# Nanobody variants against NAD(P)H-quinone oxidoreductase subunit I

A phenylalanine on a target loop stands out at this site, meeting side chains from each of the nanobody's CDRs. The target is a bacterial protein annotated as NAD(P)H-quinone oxidoreductase subunit I, chloroplastic.

Target sequence: MPKVSFREDRCKGCGLCITVCPKKIINFVDKLNAKGYHSANVPVNKMEECVGCAACGRICPDCVITVEKE

Starting nanobody (VHH): QVQLQESGGGLVQPGGSLRLSCAASGYTSDRAFDNWVRQAPGEGREWVSGIFVSYGTTYYADSVKGRFTIARDNVKNTLYLLMDSLKSDDTAVYYCARLQYDYSIRGWDAYWGQGTQVTVSS

A model of the two together, with the target as the first chain:
Amino acid sequence: MPKVSFREDRCKGCGLCITVCPKKIINFVDKLNAKGYHSANVPVNKMEECVGCAACGRICPDCVITVEKE
Amino acid sequence: QVQLQESGGGLVQPGGSLRLSCAASGYTSDRAFDNWVRQAPGEGREWVSGIFVSYGTTYYADSVKGRFTIARDNVKNTLYLLMDSLKSDDTAVYYCARLQYDYSIRGWDAYWGQGTQVTVSS
């Protein structure tokens, strides 16, 4: 089962990963991270919809996304 | 069902200035993140700047910080990018993009404009 992880404290909130997700499962987090940005993540209840395409990881300018295939 | 229309691109000399506009229409909401993304020929998309509509918080890529200003006119529902001290490296097609929360899917959706060309050349 594919899994995607976000280093939310390194995220600068650009939202590019959201624009490329074919399943539309990546959200902005309402709380600010330590750097003052609204980071992105995939909610636990939507993780099973991930298809493992890694488009989000490829586009992330801050390299905060890891996509694993299990 | 959000439509975005960019305007304001053109040819400018190095050191010059331009103001880009992006008018939004359709079903818009305050729970949104408006941003500018650019793409130079033969390169990937580069995020430039963003603004959260309801919070008003602005963010900039390091490459444009101090030279570009993002702003919104909430009455006109129009996004702006004020570009100063332009360099040849800023030559690209500039797209506006709106990320908007959709309560029906409990998630964020993305809408793109068609782009406006900015060319910085002597």
């Amino acid at each position: 089962m594919p899994k995607v992880s976000f280093r939310e404290d390194r995220c600068k909130g650009c939202g590019l990963c959201i624009t490329v997700c074919p399943k539309k499962i990546i959200n902005f987090v309402d709380k600010l991270n330590a750097k003052g940005y609204h980071s992105a993540n995939v909610p636990v209840n939507k993780m099973e919809e991930c298809v493992g395409c890694a488009a989000c990881g490829r586009i992330c300018p801050d390299c905060v996304i890891t996509v694993e295939k299990e | 069902q959000v439509q975005l229309q960019e305007s304001g691109g053109g040819l400018v000399q190095p050191g010059g200035s331009l103001r880009l506009s992006c008018a939004a229409s359709g079903y818009t909401s305050d729970r949104a993140f408006d941003n500018w993304v650019r793409q130079a020929p033969g390169e990937g998309r580069e995020w430039v700047s963003g603004i959260f509509v309801s919070y008003g918080t602005t963010y900039y890529a390091d490459s444009v910080k101090g030279r570009f200003t993002i702003a919104r006119d909430n009455v006109k529902n129009t996004l702006y990018l004020l570009m100063d001290s332009l360099k040849s490296d800023d030559t690209a097609v500039y797209y506006c993009a709106r990320l908007q929360y959709d309560y029906s899917i409990r998630g964020w959706d993305a809408y793109w404009g068609q782009g406006t060309q900015v060319t910085v050349s002597s």

All structures and binding outcomes here are computed predictions, not laboratory measurements. Numbering is sequential along each chain and follows no antibody scheme. Each mutant carries a replacement in the running best, initially the starting nanobody.

## Asp109Trp

Asp109 in CDR3 rests against target Lys24 and forms a salt bridge with it. Comparing Asp109Trp with the running best, predicted binding strongly favors the running best. The mutant cannot be placed reliably on the target, plausibly because a bulky neutral ring cannot replace the charge pair.

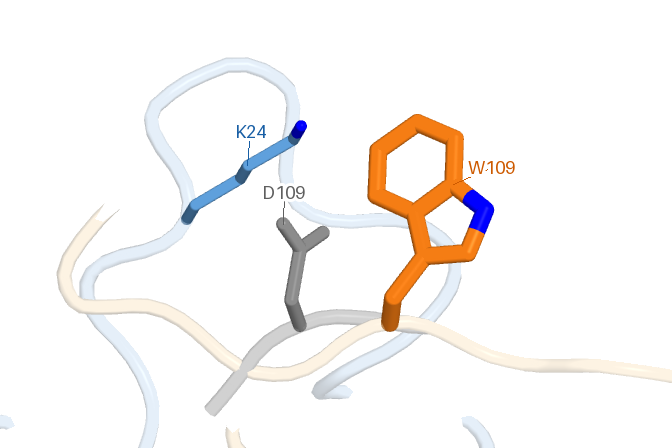
Asp109Trp beside target Lys24, with the old side chain gray, the new one orange and target residues blue. The close-ups each come from a single predicted structure, whose polar contacts are dashed; the text counts only contacts that most of the models share.

## Tyr59Ile

Tyr59 in CDR2 lies against target Tyr37 and hydrogen-bonds to the backbone of target Gly36. In predicted binding, Tyr59Ile leaves the nanobody on par with the running best, and it is not kept. Isoleucine contacts target Gly13 and Tyr37, so new packing may offset the lost hydrogen bond.

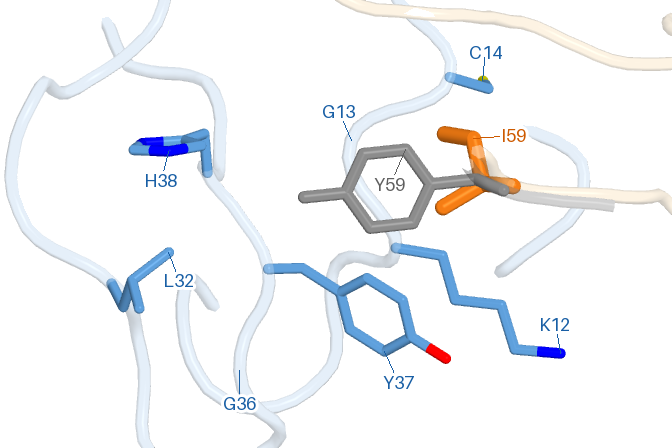
Tyr59Ile with nearby target residues, including Gly13, Gly36 and Tyr37.

## Phe33Val

Phe33 in CDR1 sits against target Cys14 and Phe28. After Phe33Val, the binder is predicted to hold the target far more loosely than the running best does. No dependable bound arrangement emerges, and valine is probably too short to fill the ring's space.

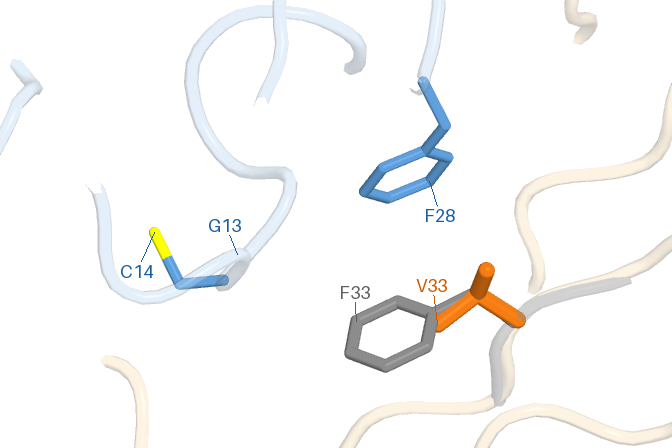
Phe33Val laid onto the earlier design's pose, with target Gly13, Cys14 and Phe28.

## Ile105Tyr

Ile105 in CDR3 hydrogen-bonds through its backbone to target Lys46. Relative to the running best, Ile105Tyr is expected to be neutral for binding, so isoleucine stays. Tyrosine only grazes Lys46, and binder Asp109 stops packing against target Lys24, changes that apparently cost little.

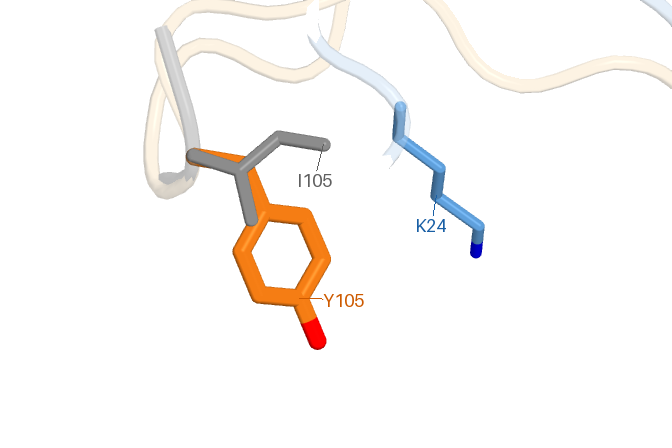
Ile105Tyr beside target Lys24.

## Leu99Ile

Leu99 in CDR3 nestles among target Gly15, Ile18, Thr19 and Phe28. The prediction marks Leu99Ile as probably a much worse binder than the running best. Its position on the target becomes uncertain. Since these side chains are isomers, the likely problem is shape: isoleucine branches closer to the backbone.

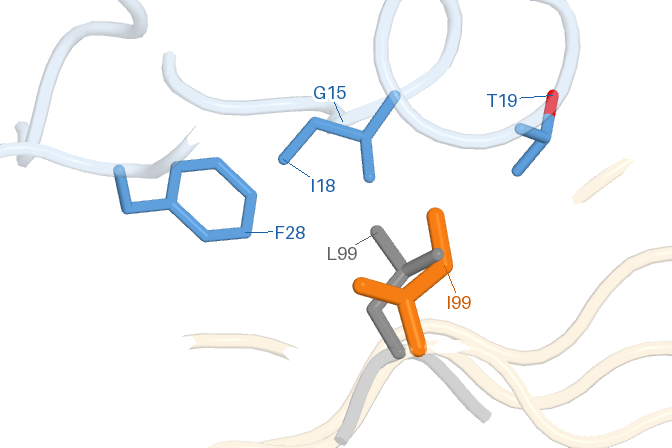
Leu99Ile among target Gly15, Ile18, Thr19 and Phe28.

## Trp108Ile

Trp108 in CDR3 covers target Ile18, Asn27 and Phe28. Between Trp108Ile and the running best, a large advantage in computed binding goes to the running best. The mutant has no trustworthy docked position, suggesting that a small hydrophobic group cannot stand in for the broad indole.

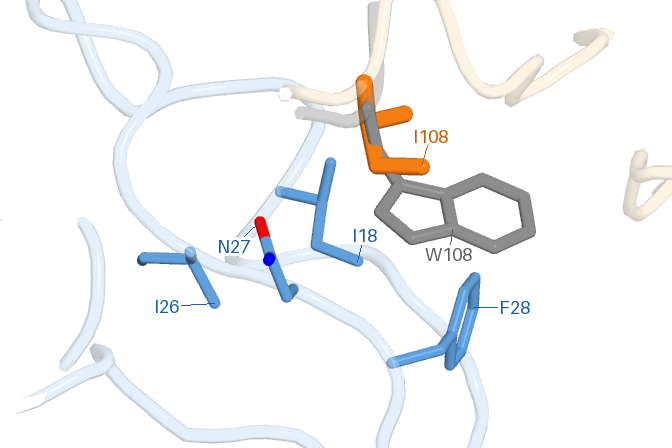
Trp108Ile laid onto the earlier design's pose, with target Ile18, Ile26, Asn27 and Phe28.

## Asn35Leu

Asn35 in CDR1 makes only glancing contact with target Cys14. In modelled binding, Asn35Leu makes the nanobody superior to the running best, and it is carried forward. Leucine brushes target Cys14 and Leu16, while binder Tyr59 loses its hydrogen bond to target Gly36. A nonpolar side chain may suit these neighbors better, though such light contacts do not fully explain the gain.

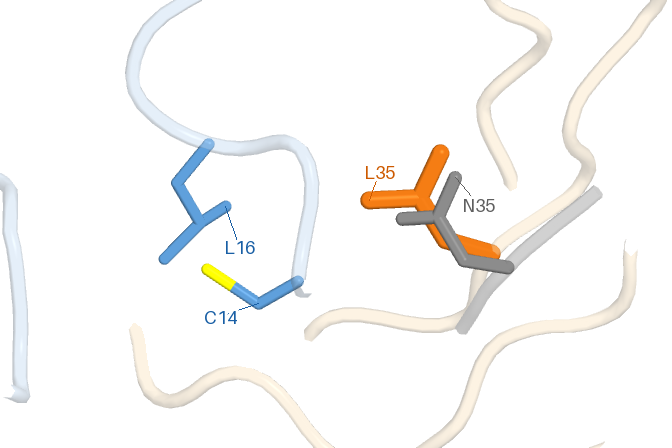
Asn35Leu near target Cys14 and Leu16.

## Phe33Leu

Binder Phe33 still contacts target Cys14 and Phe28. After Phe33Leu, the binder is expected to grip the target more loosely than the running best does. Leucine keeps Phe28 but loses Cys14, and framework Trp47 loses its hydrogen bond to the Cys14 backbone. The ring may help seat that target loop against the nanobody.

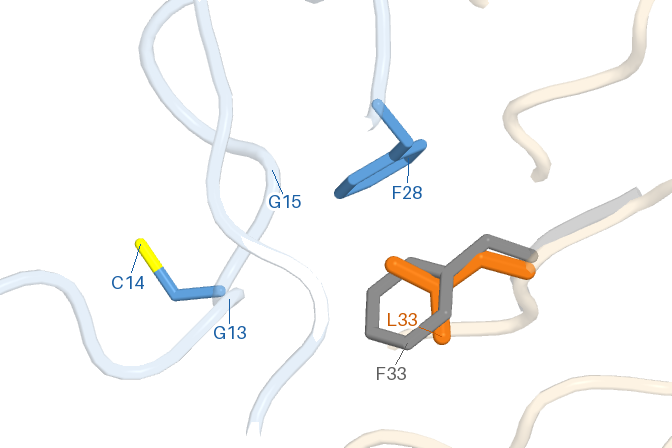
Phe33Leu with target Gly13, Cys14, Gly15 and Phe28.

## Phe52Trp

Phe52 in CDR2 leans on target Phe28 and His38. Relative to the running best, Phe52Trp is predicted to benefit binding, and it is kept. Tryptophan meets the same aromatic partners, perhaps covering them more fully. The starting design's salt bridge from binder Arg31 to target Asp30 reappears, while binder Phe33 and Trp108 lose their packing with target Cys14 and Ile18, respectively.

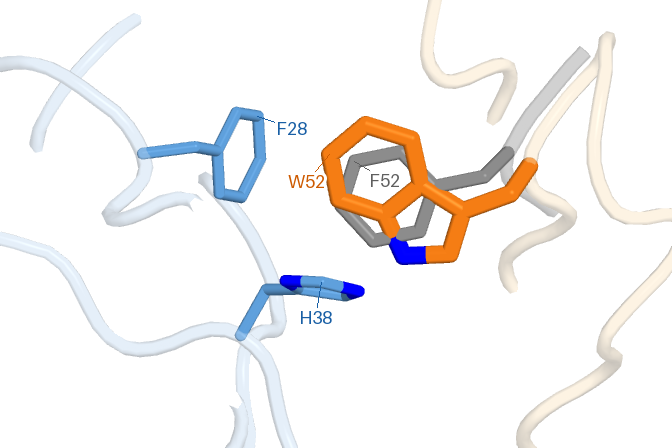
Phe52Trp beside target Phe28 and His38.

## Phe33Ile

Binder Phe33 now rests on target Phe28 alone. The computed verdict on Phe33Ile is probably a worse binder than the running best. Isoleucine still reaches Phe28, but binder Trp47 again loses its hydrogen bond to target Cys14. Hydrophobic character alone seems insufficient here.

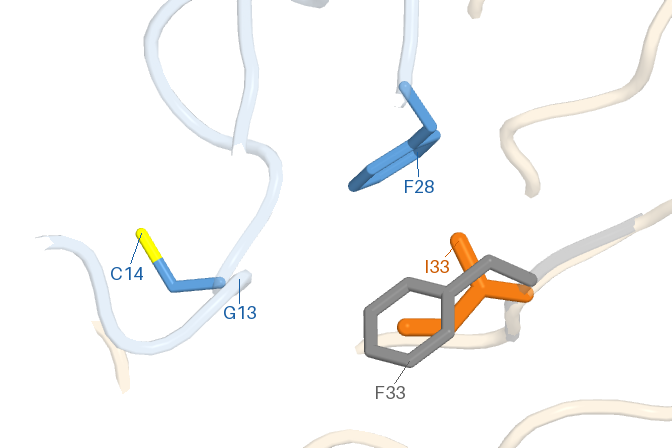
Phe33Ile with target Gly13, Cys14 and Phe28.

## Tyr55Asp

Tyr55 in CDR2 now only skims target His38. Tyr55Asp against the running best is a tie in predicted binding, so tyrosine stays. Aspartate makes no lasting target contact, and binder Tyr59 regains its hydrogen bond to target Gly36. Position 55 appears peripheral.

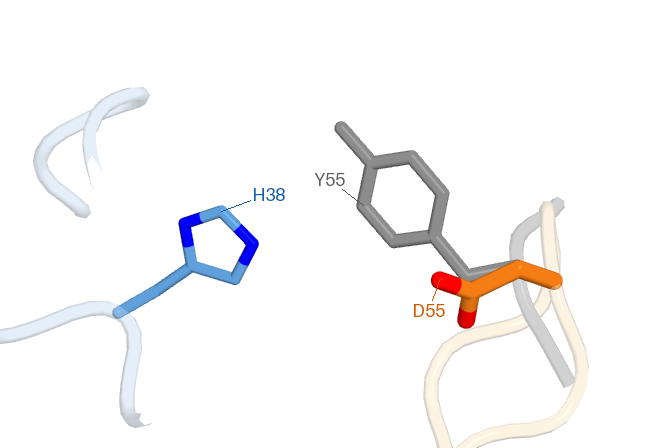
Tyr55Asp near target His38.

## Tyr59Ile on Asn35Leu/Phe52Trp

In the running best, binder Tyr59 contacts target Tyr37 without bonding to Gly36. For computed binding, Tyr59Ile makes the nanobody superior to the running best, and it is carried forward.

Isoleucine again meets target Gly13 and Tyr37. Binder Phe33 recovers target Cys14, binder Trp108 recovers target Ile18, and framework Asp62 forms a salt bridge with target Lys12. The earlier tie may have become a gain because tyrosine no longer has a hydrogen bond to give up.

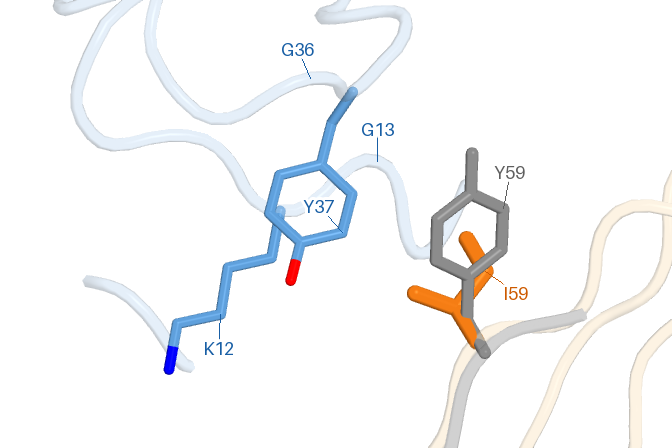
Tyr59Ile with target Lys12, Gly13, Gly36 and Tyr37.

## Tyr55Asp on Asn35Leu/Phe52Trp/Tyr59Ile

Binder Tyr55 remains in faint contact with target His38. After Tyr55Asp, the modelled binder holds on about as tightly as the running best, which stays unchanged. Aspartate again finds no steady partner, and the salt bridge from binder Asp62 to target Lys12 disappears at no evident cost.

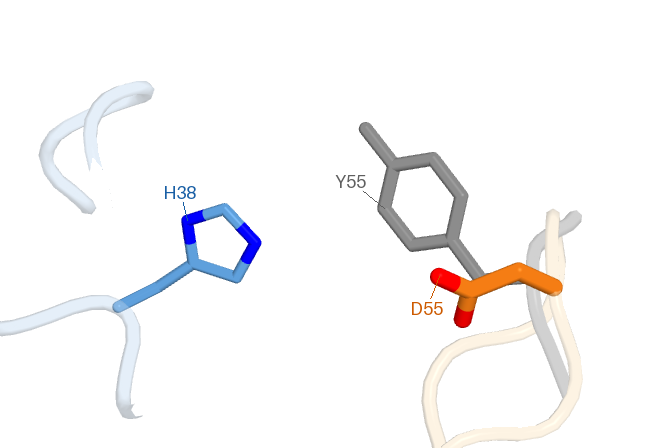
Tyr55Asp beside target His38.

## Phe33Leu on Asn35Leu/Phe52Trp/Tyr59Ile

Binder Phe33 once more spans target Cys14 and Phe28. Relative to the running best, Phe33Leu is predicted to be severely detrimental to binding. As before, leucine retains only Phe28, and binder Trp47 loses its bond to the Cys14 backbone. This fits a seating role for the ring, but does not explain the larger penalty.

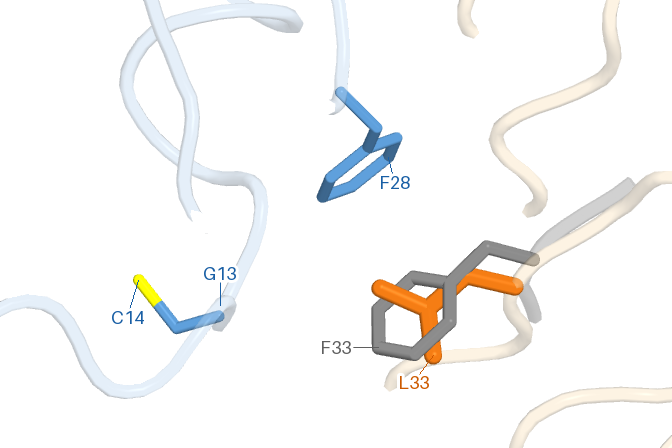
Phe33Leu with target Gly13, Cys14 and Phe28.

## Ile105Tyr on Asn35Leu/Phe52Trp/Tyr59Ile

Binder Ile105 now touches target Lys24, besides bonding through its backbone to target Lys46. The prediction rates Ile105Tyr as probably a neutral change, and it is not kept. Tyrosine lies against Lys24 and hydrogen-bonds to the target backbone at Lys23 and Lys24. Losses may cancel these gains: the Lys46 bond goes, binder Asp62 loses target Lys12, and binder Trp108 loses target Ile18.

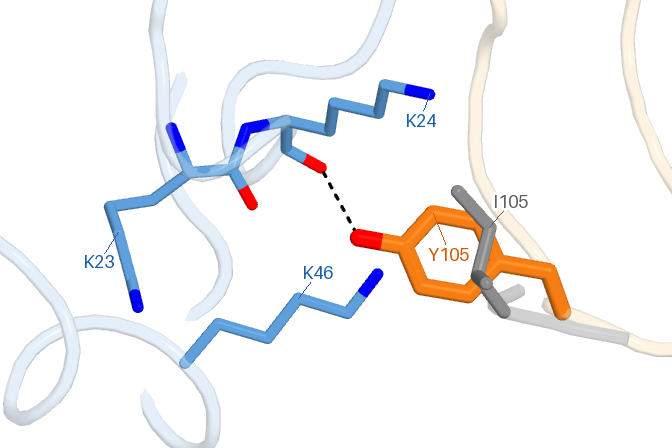
Ile105Tyr with target Lys23, Lys24 and Lys46.

## Tyr55Phe

Binder Tyr55 just reaches target His38. Tyr55Phe versus the running best gives a tie in computed binding, and tyrosine remains. Phenylalanine has no persistent target contact, further suggesting that this position contributes little.

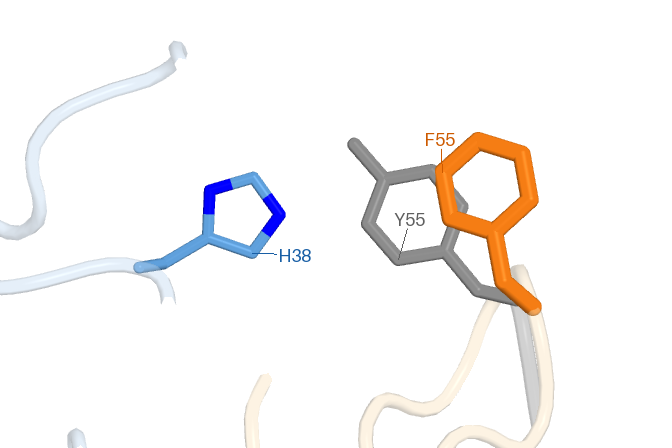
Tyr55Phe near target His38.

## Arg31Lys

Arg31 in CDR1 forms a salt bridge with target Asp30. In expected binding, Arg31Lys puts the nanobody on par with the running best, so arginine stays. Lysine keeps the charge but hardly contacts Asp30, implying that a steady bridge matters little here.

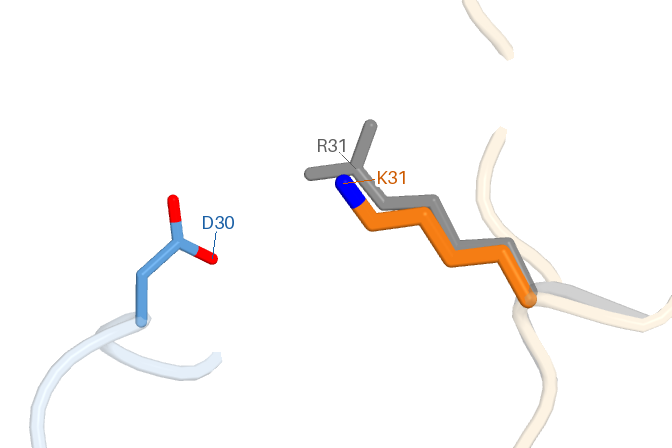
Arg31Lys beside target Asp30.

## Trp108Leu

Binder Trp108 lies across target Ile18, Asn27 and Phe28. After Trp108Leu, the binder is predicted to hold on far more loosely than the running best does. Leucine retains Ile18 and Phe28 but misses Asn27, and binder Arg31 loses its bridge to target Asp30. As with isoleucine, the side chain probably covers too little surface.

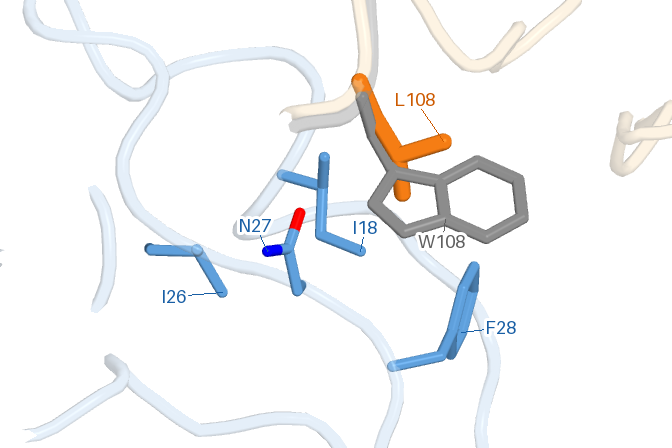
Trp108Leu with target Ile18, Ile26, Asn27 and Phe28.

## Asn35Leu/Phe52Trp/Tyr59Ile

The best design overall carries Asn35Leu/Phe52Trp/Tyr59Ile. It is predicted to bind far better than the start, with moderate confidence in its modelled interface.

Final sequence: QVQLQESGGGLVQPGGSLRLSCAASGYTSDRAFDLWVRQAPGEGREWVSGIWVSYGTTIYADSVKGRFTIARDNVKNTLYLLMDSLKSDDTAVYYCARLQYDYSIRGWDAYWGQGTQVTVSS

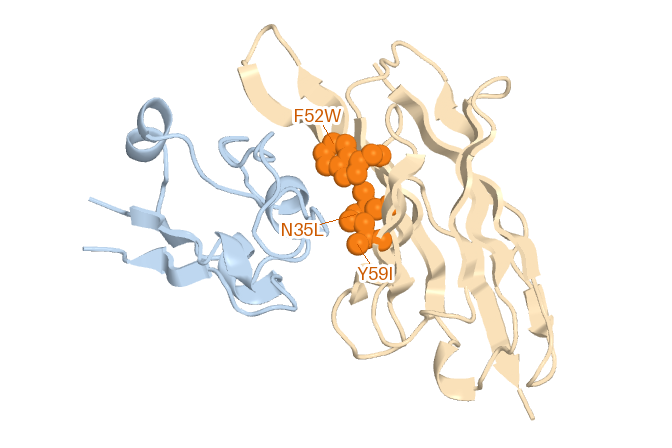
The whole final complex, target pale blue and binder pale orange, with the Asn35Leu/Phe52Trp/Tyr59Ile side chains as orange spheres.

## What this target wants from a binder

The predictions favor closely fitted hydrophobic side chains around target Phe28: binder Phe33 reaching toward target Cys14, Leu99 against the target helix at Ile18 and Thr19, and tryptophans at 52 and 108. They also favor leucine at binder position 35 and, alongside Leu35 and Trp52, isoleucine at 59. Framework Trp47 contacts target Cys14 and Leu16, and binder Ala110 and Trp112 meet target Thr19, though no mutant tests them.

Among the charges, binder Asp109 opposite target Lys24 looks worth keeping, although its only replacement changes both size and charge. Binder positions 31, 55 and 105 tolerate the replacements tried, without gain. The predictions argue against aliphatic residues at 33 or 108, branching near the backbone at 99, and a bulky neutral residue at 109.